# Interface mutations in a minibinder against an Enterobacterales carrier domain

The binder covered a mostly helical surface on a carrier domain-containing protein from Enterobacterales, where exposed hydrophobic side chains lay among polar and charged ones. The target sequence may represent one domain of that protein.

Target sequence: MNEVDLDDVNKEQVKVLALQQYIVWLQDVLEKSVSAEDNFLDIGGHSMIAIALNERVRNEFNLTLSMERLYNSTLSETFYSTK

Starting minibinder, 75 residues: SEKEQKRFIRKLLKRMEKEKGKSEDPQIEEKLEFLKFLLKRPKKRPLSIFLEQLLEIVAEDNPEDEKELRRIINQ

Backbone model:
């Protein structure tokens, strides 16, 4: 087992935690179950929710989410494609 | 018309980008991302399905812009 880049592991851990938190926030706002494999718009998300929650992700996790990816892919894909 | 709607969005985006450094809006970055998304036409999702959301953002910031956007939508 060779060396693993700790910066890459830390970045991926941050994305996992941020996604988990985003799902919690979404479930609270939408009052229903949310899965990482759901699409934001399909589950009832809209821009005011996205603006508020994406601001929180940027502030708390230093991740800037793409609206295009959020609207066009799964939550999981949105977070794991983010830099 | 969609042409006028896009023109309104472009003018708004340009103004907000210019004023970003002075803005006290904690959500300015996310609002800019939304406006940029609207101008980049999604193949599956026409601009019309986002117009109410755009109105909410504009109304929060400037009632005169809200009135103008409503006029453009109703043409």
């Amino acid at each position: 087992m060779n060396e693993v880049d700790l910066d890459d592991v830390n970045k991926e851990q941050v994305k996992v935690l941020a996604l988990q938190q985003y799902i919690v926030w979404l479930q609270d706002v939408l009052e229903k179950s949310v899965s990482a494999e759901d699409n934001f718009l399909d589950i009832g998300g809209h821009s005011m929710i996205a603006i508020a929650l994406n601001e929180r992700v940027r502030n708390e996790f230093n991740l800037t989410l793409s609206m295009e990816r959020l609207y066009n892919s799964t939550l999981s894909e949105t977070f794991y494609s983010t830099k | 018309s969609e042409k006028e709607q896009k023109r309104f969005i472009r003018k708004l985006l340009k103004r907000m980008e210019k004023e970003k450094g002075k803005s006290e809006d904690p959500q300015i970055e996310e609002k800019l991302e939304f406006l940029k998304f609207l101008l980049k036409r999604p193949k599956k999702r026409p601009l019309s399905i986002f117009l109410e959301q755009l109105l909410e953002i504009v109304a929060e910031d400037n009632p005169e812009d809200e009135k103008e956007l409503r006029r453009i939508i109703n043409q």

Binding was never measured, and all structures and outcomes described here were computational predictions.

In the starting model, binder residues P26 to K31, running from a loop into helix 2, met target I51, N54, E55 and R58. Further along that helix, binder E33, F37 and K40 faced target M67, E68 and Y71, while binder F34 touched target S47. Binder R45, in the following loop, reached target L41, and helix 3 covered target H46, S47, M48, I51 and Y71. A script chose the mutations, and each candidate was built from and compared with the current lead, the best design up to that point.

## Candidate 1: E30Y

When E30Y was introduced into the starting design, predicted binding declined. Binder E30, in helix 2, had rested against target I51, N54 and E55 and formed a salt bridge with target R58. With tyrosine, the binder could not be placed reliably. The aromatic ring may have been too bulky for this partly polar site, and it could not replace the charge pair. The starting design remained the current lead.

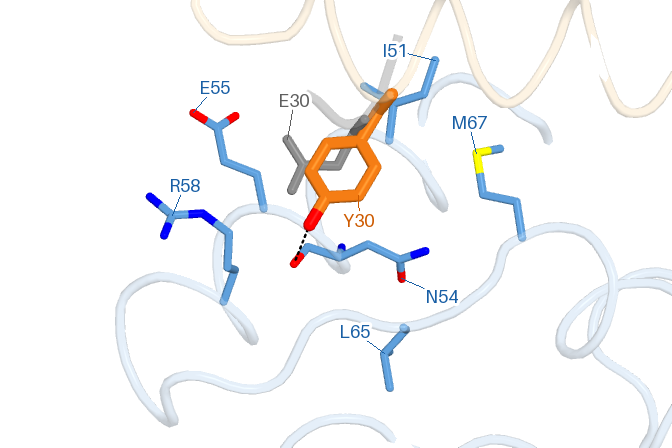
Binder mutation E30Y near target I51, N54, E55 and R58, with the old side chain in gray, the new one in orange and target residues in blue. Throughout, dashed lines are the polar contacts of just the one model drawn; the text counts only contacts that most of the models share.

## Candidate 2: P26N, E29W and R45N

Together, P26N, E29W and R45N greatly weakened predicted binding. The backbone of binder loop residue P26 had hydrogen-bonded to target R58, which binder E29 also touched from helix 2, and binder R45 had lain against target L41. No dependable arrangement emerged for the mutant. A loop loosened by losing proline, the bulk of tryptophan or the shorter reach of binder N45 could each have contributed. None of the mutations was kept.

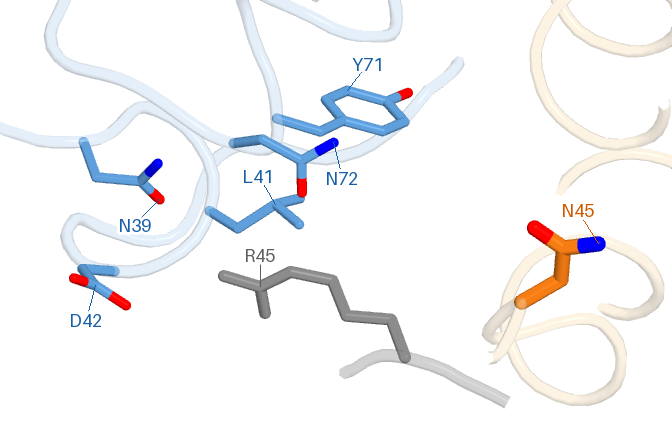
Binder mutation R45N, superimposed on the earlier design's pose, with target N39, L41 and D42.

## Candidate 3: E30R

Per the model, E30R probably lowered affinity for the target by a large margin. The mutation reversed the charge of the helix 2 residue that had paired with target R58, and the binder's position became uncertain. Repulsion between the arginines, along with the difficulty of fitting a longer side chain beside target I51 and N54, was a plausible cause. The candidate was discarded.

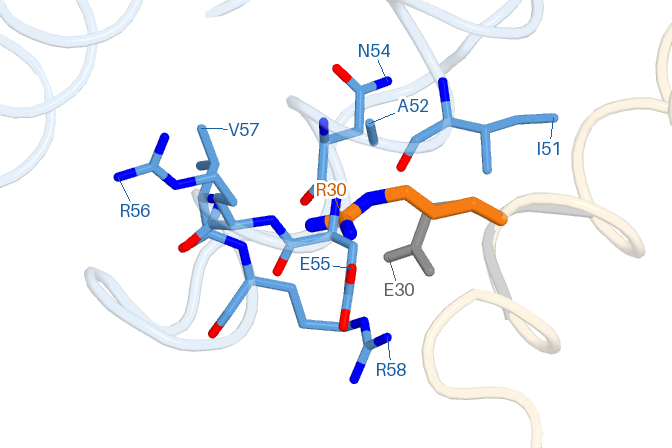
Binder mutation E30R, overlaid on the earlier design's pose, with target I51, N54, E55 and R58.

## Candidate 4: Q27M

With Q27M, computed affinity held. Binder loop residue Q27 had contacted target I51 and E55, and methionine did the same while also reaching target A52. Elsewhere, binder F34 gained contact with target I51 and binder F37 with target M67, but binder K40 lost its salt bridge to target E68 and binder E56 left target M48. These changes may have offset one another, and the mutation was not adopted.

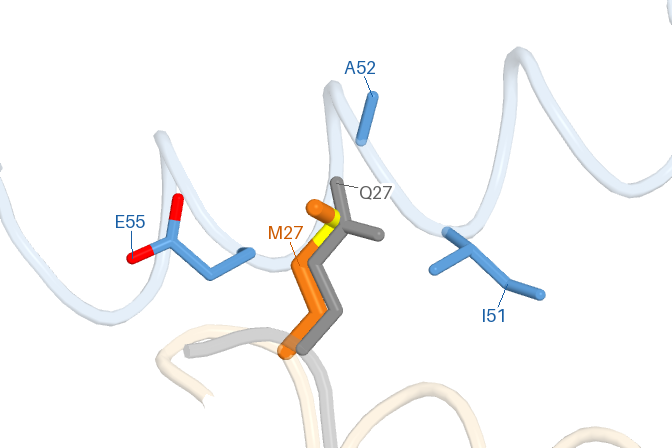
Binder mutation Q27M beside target I51, A52 and E55.

## Candidate 5: K40R

When K40R was introduced into the current lead, modelled binding held steady. Lysine and arginine at this helix 2 position each formed a salt bridge with target E68, suggesting that either positive group could serve. The current lead kept its lysine.

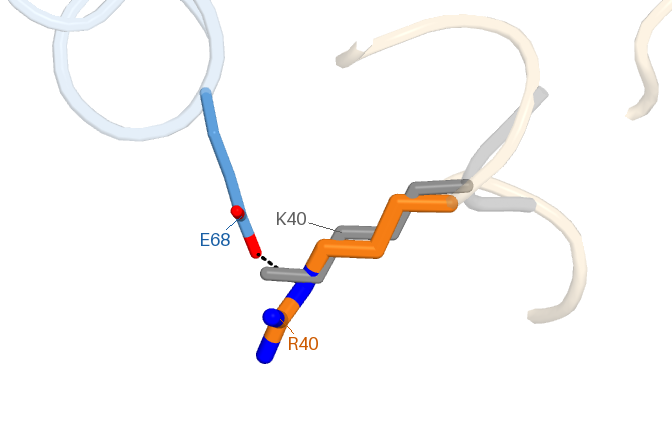
Binder mutation K40R opposite target E68.

## Candidate 6: E30G, E33G and K40H

The combination of E30G, E33G and K40H weakened predicted binding. These helix 2 positions had supplied salt bridges to target R58 and E68 and packing against residues including target I51 and M67. The mutant complex was too uncertain to interpret. Glycine offers no side chain and tends to destabilize helices, and histidine is mostly uncharged at neutral pH, so any of the mutations could have been costly. All were dropped.

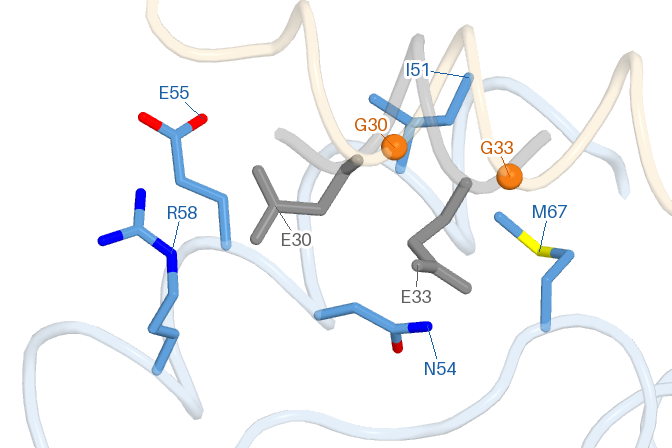
Binder mutations E30G and E33G with target I51, N54, E55, R58 and M67.

## Candidate 7: E56L

Per the model, E56L probably did not alter affinity for the target. Leucine in helix 3 lay against target M48, as glutamate had. Binder P42 gained contact with target N72, while the salt bridge between binder K40 and target E68 disappeared. A more hydrophobic neighbor for the methionine apparently brought no net benefit, and the current lead was unchanged.

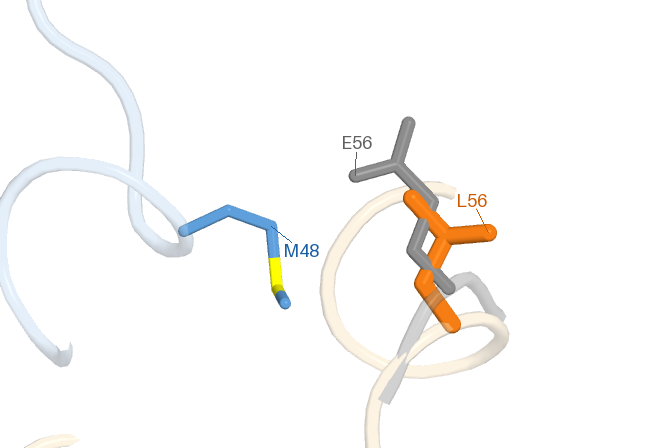
Binder mutation E56L next to target M48.

## Candidate 8: Q53M

As a result of Q53M, predicted affinity decreased. Binder Q53, in helix 3, had sat against target H46 and S47, hydrogen-bonding to the serine's backbone and side chain. The methionine variant had no well-defined placement. Because methionine is similar in size but lacks the amide, the loss of hydrogen bonding was a likely explanation. The mutation was rejected.

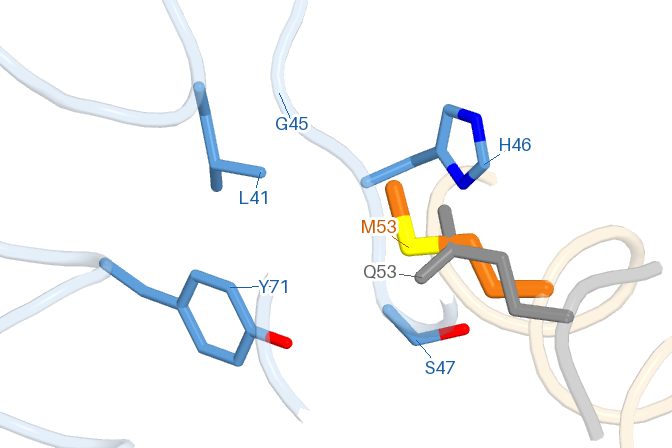
Binder mutation Q53M near target H46, S47 and Y71.

## Candidate 9: F34Q

When F34Q was introduced, computed binding declined. The ring of binder F34 had extended from helix 2 to target S47, and with glutamine in its place the model did not settle on a binding geometry. The ring may have filled space between the proteins or supported the binder's own fold in a way that a flexible, polar side chain could not. Phenylalanine was retained.

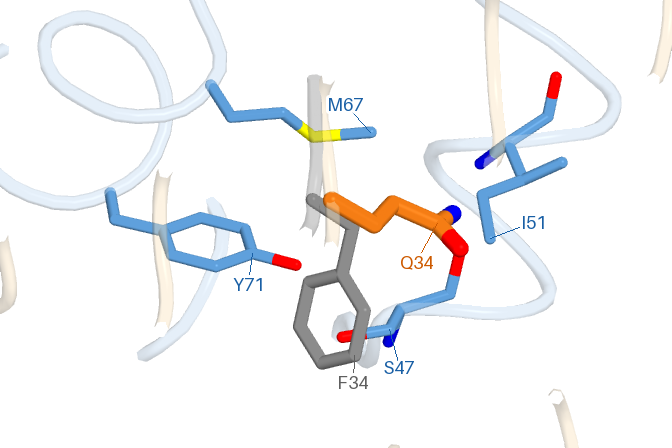
Binder mutation F34Q, superimposed on the earlier design's pose, with target S47, I51, M67 and Y71.

## Candidate 10: E33D

E33D improved predicted binding. Binder E33 had simply leaned on target M67 from helix 2, whereas aspartate kept that contact and added a hydrogen bond to the methionine's backbone. Shortening the side chain by one methylene probably positioned the carboxylate to accept this bond. The candidate became the current lead.

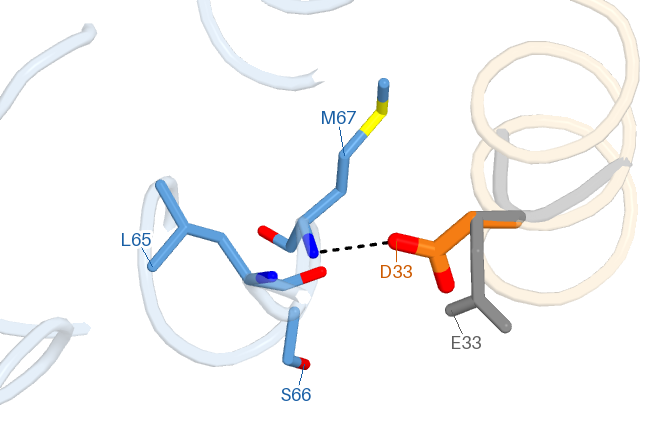
Binder mutation E33D beside target L65, S66 and M67.

## Candidate 11: E30Q, D33A and E60A

Per the model, E30Q, D33A and E60A together probably lowered affinity sharply. In helix 2, they removed the charge that paired with target R58 and the new hydrogen bond to target M67. Binder E60, in helix 3, had only grazed target M48. No trustworthy complex was obtained, so the loss could not be assigned to any one mutation. The E33D design stayed in place.

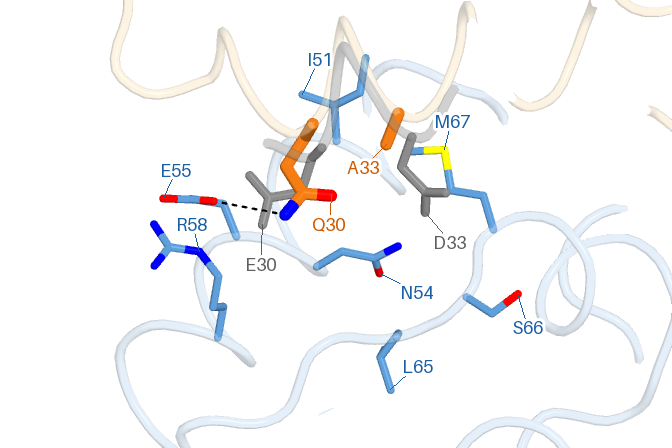
Binder mutations E30Q and D33A with target I51, N54, E55, R58 and M67.

## Candidate 12: Q27L, E30Q and F37L

As a result of Q27L, E30Q and F37L, modelled affinity increased. Binder L27 preserved the loop's contacts with target I51 and E55, offering the isoleucine a hydrophobic partner. In helix 2, binder Q30 packed as glutamate had but exchanged the salt bridge with target R58 for a hydrogen bond to target E55, which an amide can donate and a carboxylate cannot. Binder L37 still touched target E68 and Y71 and also reached target M67.

Elsewhere, binder P26 and E29 released target R58, and binder P42 met target N72. Binder Q53 lost its hydrogen bond to the side chain of target S47, but bonded to that residue through its own backbone and also to target Y71. All three mutations were carried forward, although their contributions could not be separated. E30Q had also been present in candidate 11, so the accompanying mutations evidently mattered.

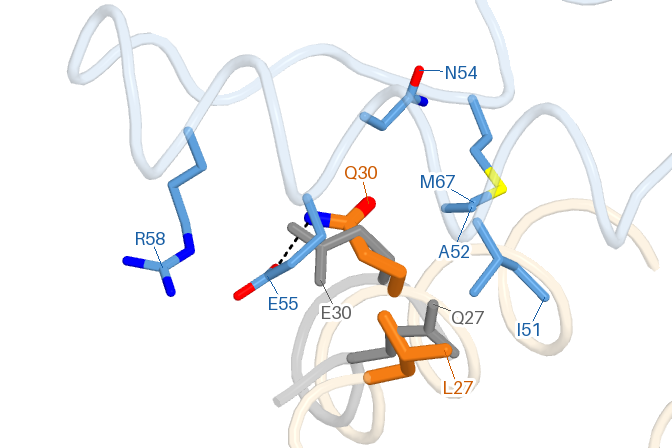
Binder mutations E30Q and Q27L near target I51, N54, E55 and R58.

## Candidate 13: D33A, R45K, Q53E and E60Q

When D33A, R45K, Q53E and E60Q were introduced into the current lead, predicted binding improved. Binder A33 stayed against target M67 without the backbone hydrogen bond. Binder R45 had by then engaged target N39, L41 and D42, whereas lysine there made no persistent contact. In the same loop, binder K43 formed a salt bridge with target D42 and hydrogen-bonded through its backbone to target N72, while binder P42 moved from target N72 to Y71.

In helix 3, binder E53 kept the packing against target H46 and S47 and the bond to the serine's backbone, but lost glutamine's other hydrogen bonds. Binder Q60 remained at the fringe of target M48. The rearranged loop may have outweighed the losses, but the contacts did not clearly explain the gain. This candidate became the current lead.

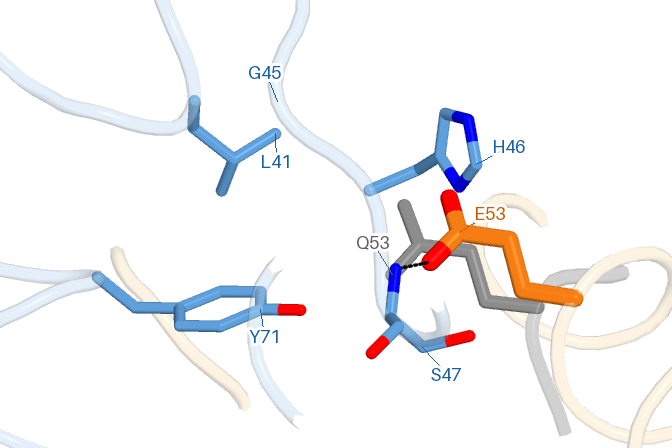
Binder mutation Q53E with target L41, H46, S47 and Y71.

## Candidate 14: Q30D, A33E and E53H

Q30D, A33E and E53H together severely weakened computed binding. Binder Q30 had hydrogen-bonded to target E55, binder A33 had touched target M67, and binder E53 had bonded to the backbone of target S47. The mutant could not be positioned with any certainty. Aspartate may have been repelled by target E55, and the histidine ring may have fitted poorly beside the serine. Glutamate at binder position 33 had been accommodated in the starting design, though its effect here was unknown. The set was discarded.

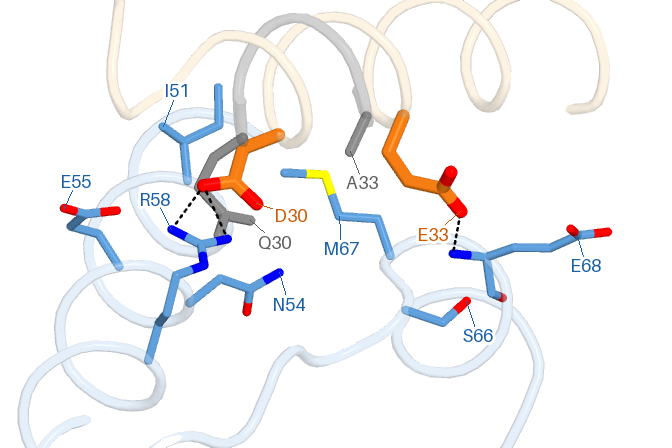
Binder mutations Q30D and A33E with target I51, N54, E55 and M67.

## Candidate 15: D61M

Per the model, D61M probably boosted affinity for the target. Neither residue at this helix 3 position touched the target consistently. Binder K43 gained contact with target N39, while binder F34 lost contact with target M67 and binder I57 with target M48. These shifts did not account for the result, which may have reflected methionine's greater tendency to form helix or the removal of a negative charge. The mutation was carried forward.

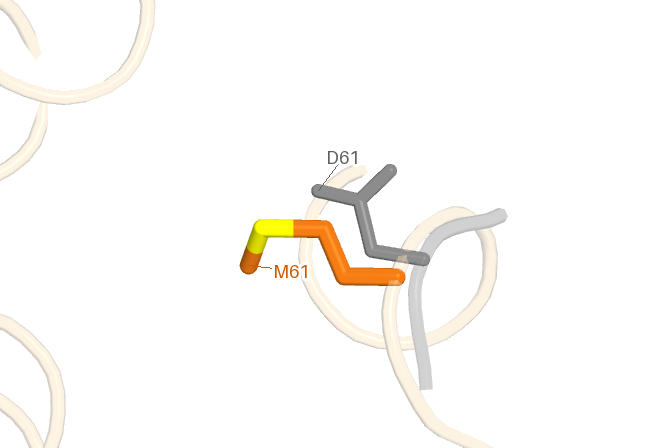
Binder mutation D61M, with no target residue near enough to be drawn.

## Candidate 16: L37M

After L37M, predicted affinity held. Methionine in helix 2 contacted target M67, E68 and Y71, just as leucine had. New contacts joined binder F34 to target M67 and binder F50 to target Y71, and binder K43 hydrogen-bonded to target N39, without a net advantage. The site appeared to accept either hydrophobic side chain, and leucine was retained.

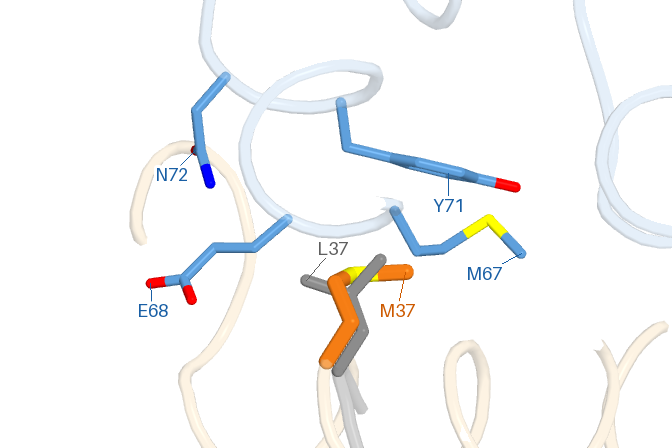
Binder mutation L37M against target M67, E68, Y71 and N72.

## Final design

Candidate 15 was the best design overall, with far better predicted binding than the start. It differed from the starting sequence by Q27L, E30Q, E33A, F37L, R45K, Q53E, E60Q and D61M.

Final sequence: SEKEQKRFIRKLLKRMEKEKGKSEDPLIEQKLAFLKLLLKRPKKKPLSIFLEELLEIVAQMNPEDEKELRRIINQ

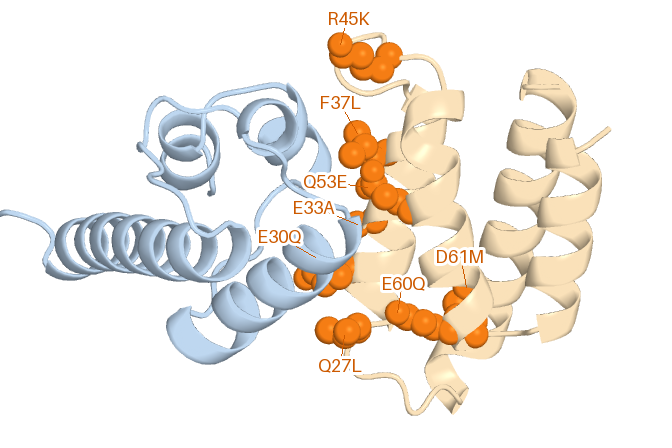
The whole final complex, with the target in pale blue, the binder in pale orange and the side chains that differ from the start as orange spheres.

## What the predictions favored at this surface

The predictions favored hydrophobic cover over target I51, M67 and Y71, bordered by well-placed polar groups. Binder L27, K31, F34 and I57 gathered around target I51, and binder L37 spanned target M67, E68 and Y71. Phenylalanine was preferred to glutamine at binder position 34, while leucine and methionine served about equally at 37.

Among the polar binder positions, 30 suited glutamine bonded to target E55 or, earlier, glutamate paired with target R58. Position 53 suited glutamine or glutamate, both able to accept a hydrogen bond from the backbone of target S47. Short side chains appeared to fit binder position 33, where aspartate outperformed glutamate and alanine was tolerated in the final combination. Binder K40 and K43 supplied positive charges opposite target E68 and D42. Away from the interface, methionine was favored over aspartate at binder position 61.

The predictions argued against tyrosine or arginine at binder position 30, glutamine at 34 and methionine at 53. Glycines in helix 2, aspartate at 30, histidine at 40 or 53, and the set of P26N, E29W and R45N fared poorly as well, but were tested only in combination, so the case against each was less certain.